# An antibody Fv against a bacterial SUI1 domain

The target is a bacterial SUI1 domain-containing protein. Its site spans two helical stretches and nearby loops.

Target sequence: MTKLTNGQGWAFVPELAPSAKRNQASPKPKIRSEKRSGKIVTVISGLHTYGTDRLNNIAKELKSLCASGGTVKNGVIEIQGDKTAQIREWFNKNL

Starting antibody Fv: VH: EVQLVESGGGLVQPGGSLRLSCAASGFTLGSYRIHWVRQAPGKGLEWVAYIHKVLLDTSYADSVKGRFTISADTSKNTAYLQMNSLRAEDTAVYYCARLPGGRRVVVSDSDFYWGQGTLVTVSS VL: DIQMTQSPSSLSASVGDRVTITCRASQSIGNALAWYQQKPGKAPKLLIYSASSLKSGVPSRFSGSRSGTDFTLTISSLQPEDFATYYCQQYRDSSPTTFGQGTKVEIK

Structure prediction before any mutation:
Amino acid sequence: MTKLTNGQGWAFVPELAPSAKRNQASPKPKIRSEKRSGKIVTVISGLHTYGTDRLNNIAKELKSLCASGGTVKNGVIEIQGDKTAQIREWFNKNL
Amino acid sequence: EVQLVESGGGLVQPGGSLRLSCAASGFTLGSYRIHWVRQAPGKGLEWVAYIHKVLLDTSYADSVKGRFTISADTSKNTAYLQMNSLRAEDTAVYYCARLPGGRRVVVSDSDFYWGQGTLVTVSS
Amino acid sequence: DIQMTQSPSSLSASVGDRVTITCRASQSIGNALAWYQQKPGKAPKLLIYSASSLKSGVPSRFSGSRSGTDFTLTISSLQPEDFATYYCQQYRDSSPTTFGQGTKVEIK
Repeated sequence: MTKLTNGQGWAFVPELAPSAKRNQASPKPKIRSEKRSGKIVTVISGLHTYGTDRLNNIAKELKSLCASGGTVKNGVIEIQGDKTAQIREWFNKNL
Repeated sequence: EVQLVESGGGLVQPGGSLRLSCAASGFTLGSYRIHWVRQAPGKGLEWVAYIHKVLLDTSYADSVKGRFTISADTSKNTAYLQMNSLRAEDTAVYYCARLPGGRRVVVSDSDFYWGQGTLVTVSS
Repeated sequence: DIQMTQSPSSLSASVGDRVTITCRASQSIGNALAWYQQKPGKAPKLLIYSASSLKSGVPSRFSGSRSGTDFTLTISSLQPEDFATYYCQQYRDSSPTTFGQGTKVEIK
């Protein structure tokens, strides 16, 4: 309801300029743990549309968050250990 | 404790430039979405821009696109708003804020932080 | 983009009155809505997040509710310190986050 003719009404939403739209939707990461040679590795996939710089920045942040080693291979981030909860929370807060 | 402190506001002529700073403490600024929100005298809150430095992600309101640039310097834990080609309608208090974003459905008290604001006046 | 339609733009009420402020989202935002109080010269102060969760330290006379895309802030018994402007904010869409235009509450 936007207007009444006899002085009843509620304020119109101020016309804010439309926010800038990104050319691409943010991808949804898929986060799972895998057992490899008796060790657990957390694997983050679904980020294949990101460039190398963005993936490396994310990997650096996740290694620091988890106090763990890790690497980026073929658009996939791998973090040593079972860190799915911490990593899922980070993506939930940041994507 | 989390704090955000804005600085760099002042009086500037139309067509001029000004750089605002948002110094963060108590958290790593680049790991969160940092917003600029402005409020013209007697008016409501208007979102201006955000940056997420780790994600290399920026966005601007159409009213400032092409004139304002948001950036961050992780070594100083500080975000910046470079404002060029300023107009009278850019006159406002500018707040920086750390606000929840993305597809998150659950937040807490600790996901909302605002600075105290810095006044920008664009006047002949 | 998600637009927030806030009403009324202003209201006058007496101490002790029940005050109701509404925001309507232009599309579903779930519970991703915050309410702020702002006094002149101050930054916005969070009152309610997640549509109905009261921020720690905020008096219990403040409450929030949701029905679909309609959100309500209620002050059950208005106090003199509640003179302020109130804003809703949606944070479901991170680019951008958007605000209602505000409701100025004046005490007679």

All structures and binding effects here are computed, and none is measured. Residues are numbered sequentially along each chain. Each design is compared with the reference, the best design so far.

## The edges of the interface

Problem: What follows from asparagine in place of heavy-chain Asp57 (CDR-H2) and isoleucine in place of heavy-chain Gly101 (CDR-H3)?

Solution: The pair is expected to help, and becomes the reference. Position 57 trades a salt bridge with target Arg22 for a light touch on target Arg54, while Ile101 newly grazes target Lys93 and Asn94. The pose shifts, bringing heavy-chain Val105 against target Asn92 and Lys93. That packing may outweigh the lost bridge, though neither mutation is tested alone.

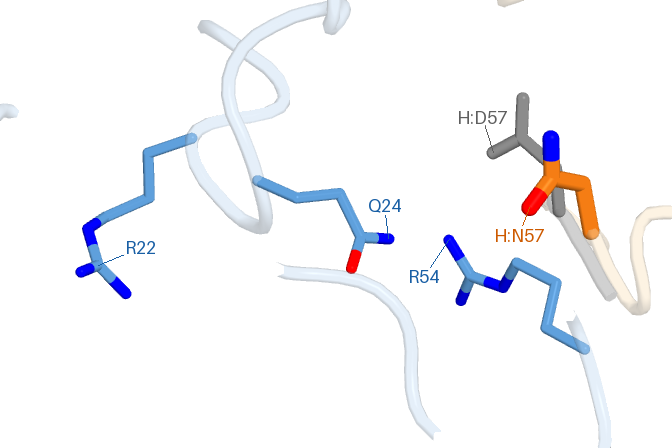
Asparagine in place of heavy-chain Asp57, with the old side chain gray, the new one orange and target Arg22, Gln24 and Arg54 blue. These views use one predicted model apiece and draw its polar contacts as dashes; a bond that most other predictions lack is treated as absent in the text.

Problem: How does tyrosine fare in place of light-chain Ser95, in CDR-L3?

Solution: It is expected to hurt, so serine stays. Neither residue holds a steady target contact. The antibody takes a different pose, which the local contacts do not explain.

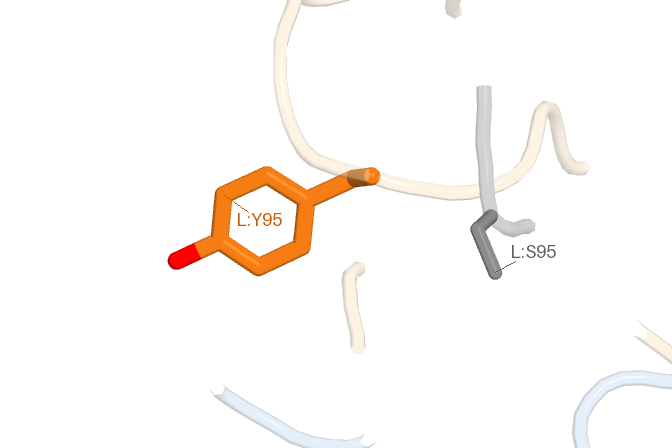
Tyrosine in place of light-chain Ser95, with no target residue near enough to draw.

## The heavy-chain loops and the target helices

Problem: What about threonine in place of heavy-chain Leu55, in CDR-H2?

Solution: This is expected to hurt badly, and leucine stays. Leu55 lies against target Ile58, Trp90, Asn94 and Leu95, and makes a backbone hydrogen bond to target Arg54. With threonine, no reliable pose emerges. A shorter, more polar side chain probably fits this largely hydrophobic patch poorly.

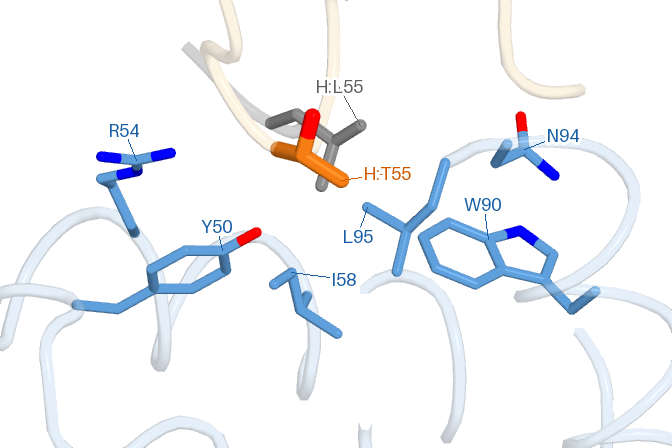
Threonine in place of heavy-chain Leu55, near target Ile58, Trp90 and Leu95.

Problem: What happens in the heavy chain with aspartate in place of Ser31 (CDR-H1), isoleucine in place of Val54, phenylalanine in place of Leu55 and threonine in place of Ile101?

Solution: The set is expected to hurt greatly and is dropped. Its placement is too uncertain to read contacts. Ser31 hydrogen-bonds to target Glu61, which could repel aspartate. Val54 and Leu55 share target Ile58 and Trp90, where extra bulk might crowd. No single cause is isolated.

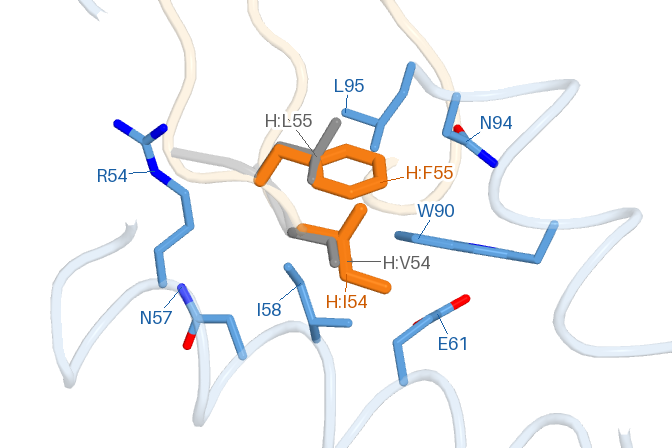
Phenylalanine in place of heavy-chain Leu55 and isoleucine in place of heavy-chain Val54, near target Ile58, Glu61 and Trp90.

Problem: What does valine do in place of heavy-chain Arg103, in CDR-H3?

Solution: Expect it to hurt severely; arginine stays. Arg103 only brushes target Leu95, yet the valine design has no dependable pose. So faint a contact cannot explain this, and an effect on loop shape is only a guess.

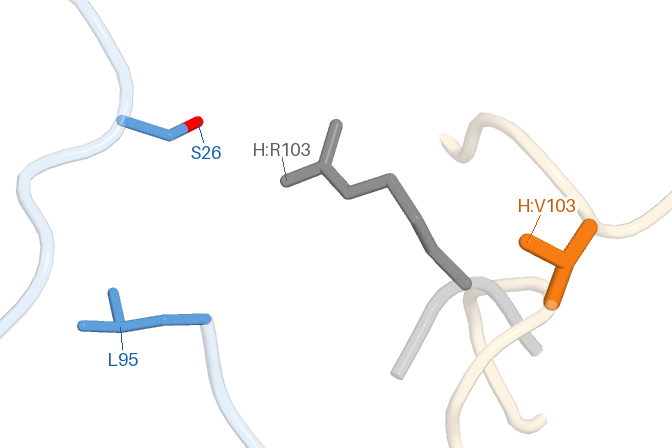
Valine in place of heavy-chain Arg103, with target Ser26 and Leu95.

Problem: How does methionine compare in place of heavy-chain Leu56, in CDR-H2?

Solution: Methionine is expected to help and enters the reference. Both residues rest on target Asp53 and Arg54, although the pose shifts. With the partners unchanged, one possible explanation is that a flexible, unbranched side chain fits this surface better.

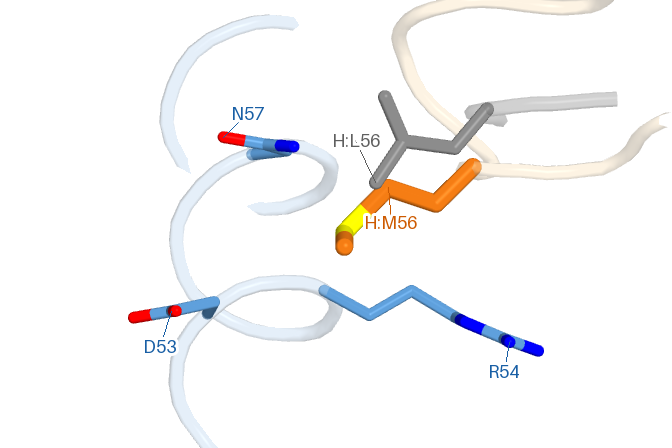
Methionine in place of heavy-chain Leu56, beside target Asp53, Arg54 and Asn57.

Problem: What is the effect of tyrosine in place of heavy-chain Arg33, in CDR-H1?

Solution: It is expected to hurt considerably, so arginine remains. Both residues just graze target Asn94, and the pose shifts. A rigid ring replaces a flexible, positive side chain, but the contacts do not show why that matters.

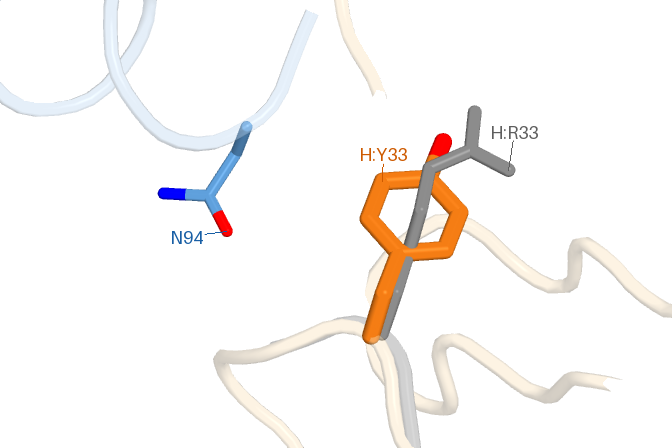
Tyrosine in place of heavy-chain Arg33, beside target Asn94.

Problem: How does the heavy chain respond to glycine in place of Tyr32, glutamate in place of Arg33, alanine in place of Val54 and glutamine in place of Leu55?

Solution: These mutations are expected to hurt heavily and are discarded. No trustworthy pose remains. Shrinking Val54 and making position 55 polar plausibly weakens packing on target Ile58 and Trp90. The other mutations remove a ring and reverse a charge beside target Asn94, so blame cannot be assigned.

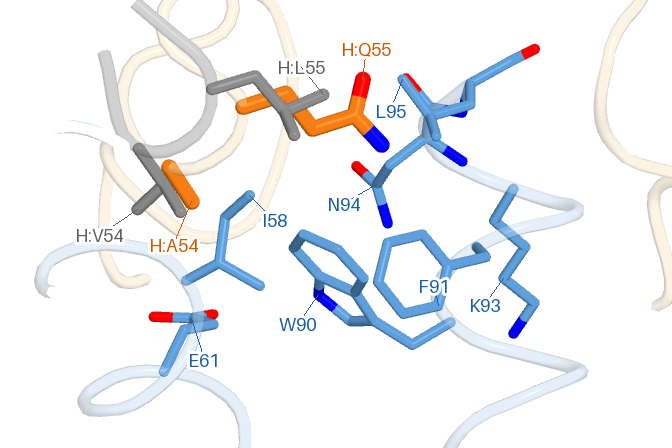
Glutamine in place of heavy-chain Leu55 and alanine in place of heavy-chain Val54, near target Ile58, Trp90 and Leu95.

## The target's loops and the CDR-H3 contacts

Problem: What comes of threonine in place of heavy-chain Ser31, glutamate in place of heavy-chain Asn57, alanine in place of heavy-chain Ser110 (CDR-H3) and arginine in place of light-chain Ser95?

Solution: Together they are expected to help, and all join the reference. Thr31 packs against target Glu61 where serine made a hydrogen bond. Position 57 still skims target Arg54, now with target Asn23 and Tyr50 instead of Leu95. Ala110, like serine, has no steady contact. Light-chain Arg95 is long enough to brush target Asn23, Gln24 and Ser26. As the pose shifts, heavy-chain Met56 takes over from Val54 against target Asn57. This design cannot apportion the credit.

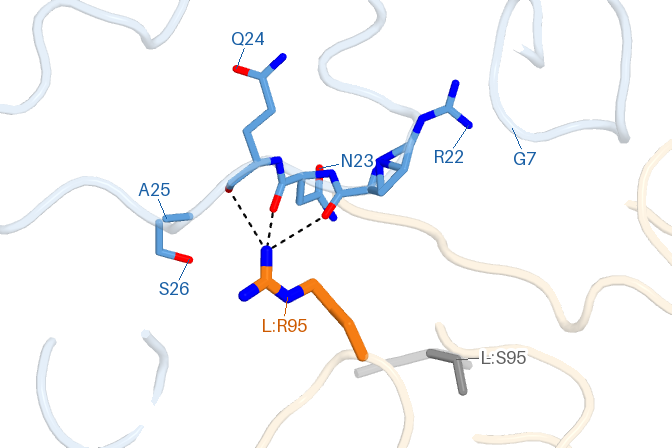
Arginine in place of light-chain Ser95, near target Asn23, Gln24 and Ser26.

Problem: What results from serine in place of heavy-chain Tyr50 (CDR-H2) and methionine in place of heavy-chain Arg104 (CDR-H3)?

Solution: The pair is expected to hurt and is set aside. Arg104 packs on target Asn92, whereas methionine hydrogen-bonds to it backbone to backbone and lies against target Lys93. Heavy-chain Glu57 gains a salt bridge with target Arg54. However, the pose shifts, position 50 loses its faint touch on target Asn23, and heavy-chain Val105 leaves target Lys93. New polar contacts need not improve a prediction.

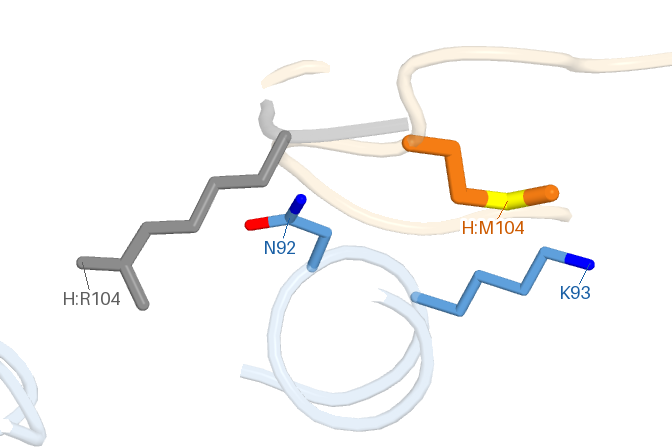
Methionine in place of heavy-chain Arg104, beside target Asn92 and Lys93.

Problem: What happens in the heavy chain with leucine in place of Val54, tyrosine in place of Ile101, aspartate in place of Arg104 and tyrosine in place of Val105?

Solution: This design is expected to hurt substantially, so the reference stands. Leu54 adds packing and a backbone hydrogen bond with target Asn57, and Tyr101 settles against target Asn94 and Leu95. Tyr105 keeps valine's partners, while Asp104 scarcely reaches target Asn92. Meanwhile, heavy-chain Leu55 loses target Trp90, and heavy-chain Met56 loses target Asn57. The added bulk may push CDR-H2 out of position.

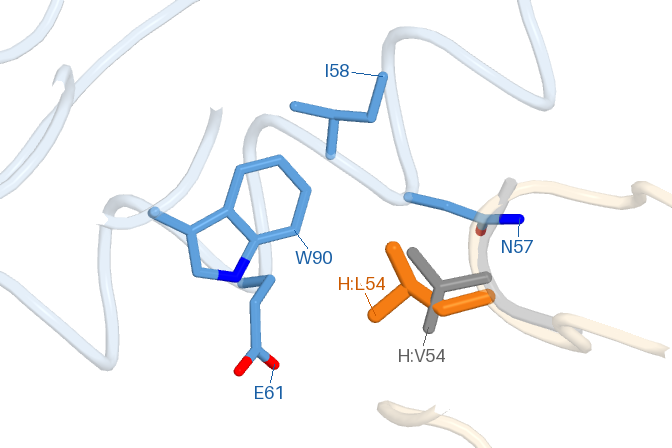
Leucine in place of heavy-chain Val54, among target Asn57, Ile58, Glu61 and Trp90.

## Around target Asn94 and Glu61

Problem: How do serine in place of heavy-chain His52 and tyrosine in place of heavy-chain Glu57, both in CDR-H2, fare?

Solution: They are expected to hurt sharply, and neither is kept. The pose becomes unreliable. His52 hydrogen-bonds to target Asn94, which serine may be too short to reach. Tyrosine also removes a negative charge near target Arg54, so either could be responsible.

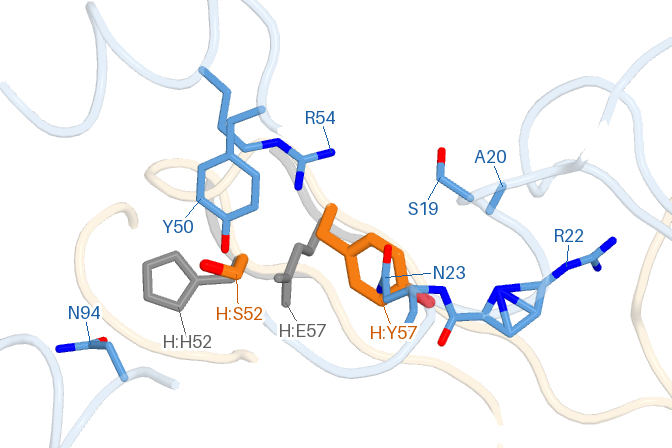
Tyrosine in place of heavy-chain Glu57 and serine in place of heavy-chain His52, near target Asn23, Arg54 and Asn94.

Problem: What about valine in place of heavy-chain Thr31 with arginine in place of heavy-chain His52?

Solution: Expect these to hurt greatly; the reference is unchanged. No credible pose appears. Valine removes a hydroxyl beside target Glu61, and arginine may not reproduce histidine's bond to target Asn94. Both the shorter and the longer replacement suggest that histidine's geometry matters, though neither comes alone.

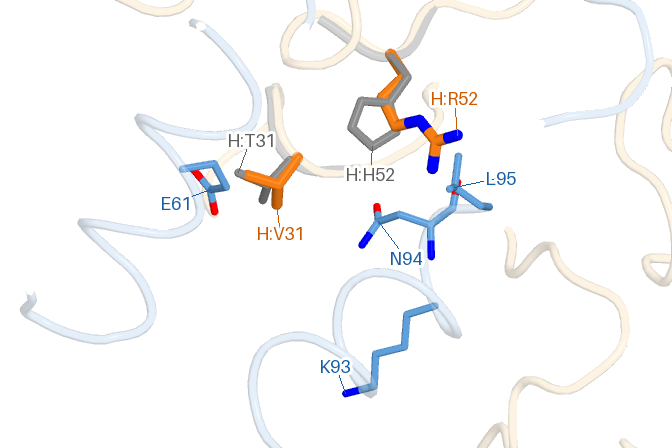
Arginine in place of heavy-chain His52 and valine in place of heavy-chain Thr31, near target Glu61 and Asn94.

Problem: What follows from serine in place of heavy-chain Thr31 and phenylalanine in place of heavy-chain Leu55?

Solution: The combination is expected to hurt badly and is dropped. Serine restores the hydrogen bond to target Glu61, and phenylalanine keeps leucine's partners while adding target Phe91. Yet the pose shifts, and heavy-chain Arg33 loses a hydrogen bond to the backbone of target Asn94. Since earlier references carry Ser31, the bulky ring is the likelier, though unproven, cause.

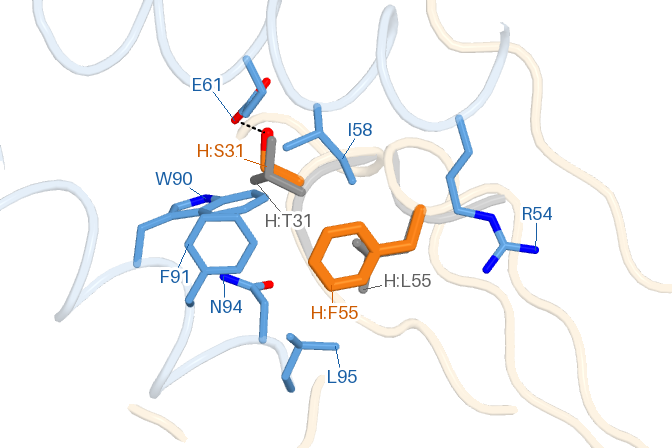
Phenylalanine in place of heavy-chain Leu55 and serine in place of heavy-chain Thr31, near target Glu61, Trp90 and Phe91.

## The light-chain edge

Problem: What does serine do in place of light-chain Arg95?

Solution: This reversion is expected to hurt considerably, so arginine stays. The light contacts with target Asn23, Gln24 and Ser26 vanish, the pose shifts, and heavy-chain Met56 leaves target Asn57. The lone mutation shows that Arg95 matters in this background, perhaps by steadying the antibody's orientation.

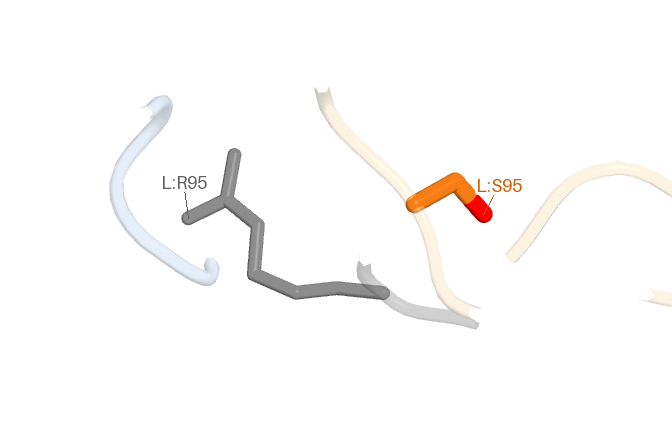
Serine in place of light-chain Arg95, with no target residue within drawing range.

## What the target wants

The best design carries heavy-chain Thr31, Met56, Glu57, Ile101 and Ala110, plus light-chain Arg95. It is predicted to bind far better than the start, with moderate confidence in the interface.

Final sequence: VH: EVQLVESGGGLVQPGGSLRLSCAASGFTLGTYRIHWVRQAPGKGLEWVAYIHKVLMETSYADSVKGRFTISADTSKNTAYLQMNSLRAEDTAVYYCARLPIGRRVVVSDADFYWGQGTLVTVSS VL: DIQMTQSPSSLSASVGDRVTITCRASQSIGNALAWYQQKPGKAPKLLIYSASSLKSGVPSRFSGSRSGTDFTLTISSLQPEDFATYYCQQYRDSRPTTFGQGTKVEIK

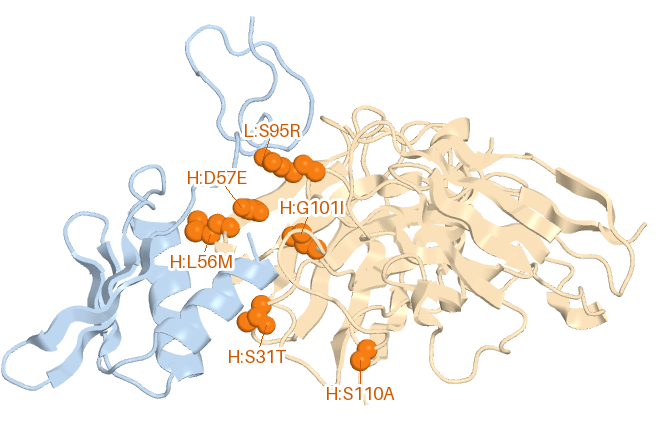
The final complex, with the target pale blue, the antibody pale orange and side chains that differ from the start as orange spheres.

The predictions favor compact aliphatic side chains, heavy-chain Val54 and Leu55, on target Ile58 and Trp90, with flexible Met56 along target Asp53, Arg54 and Asn57. They favor hydrogen bonds from heavy-chain His52 and Arg33 to target Asn94, and a small hydroxyl-bearing residue beside target Glu61. Heavy-chain Arg104 and Val105 supply packing on the target's Asn92–Lys93 stretch.

They also favor keeping arginine at heavy-chain 103 and light-chain 95, despite faint contacts. They argue against polar or aromatic residues at heavy-chain 55, and against added bulk that gains local contacts while displacing neighboring ones.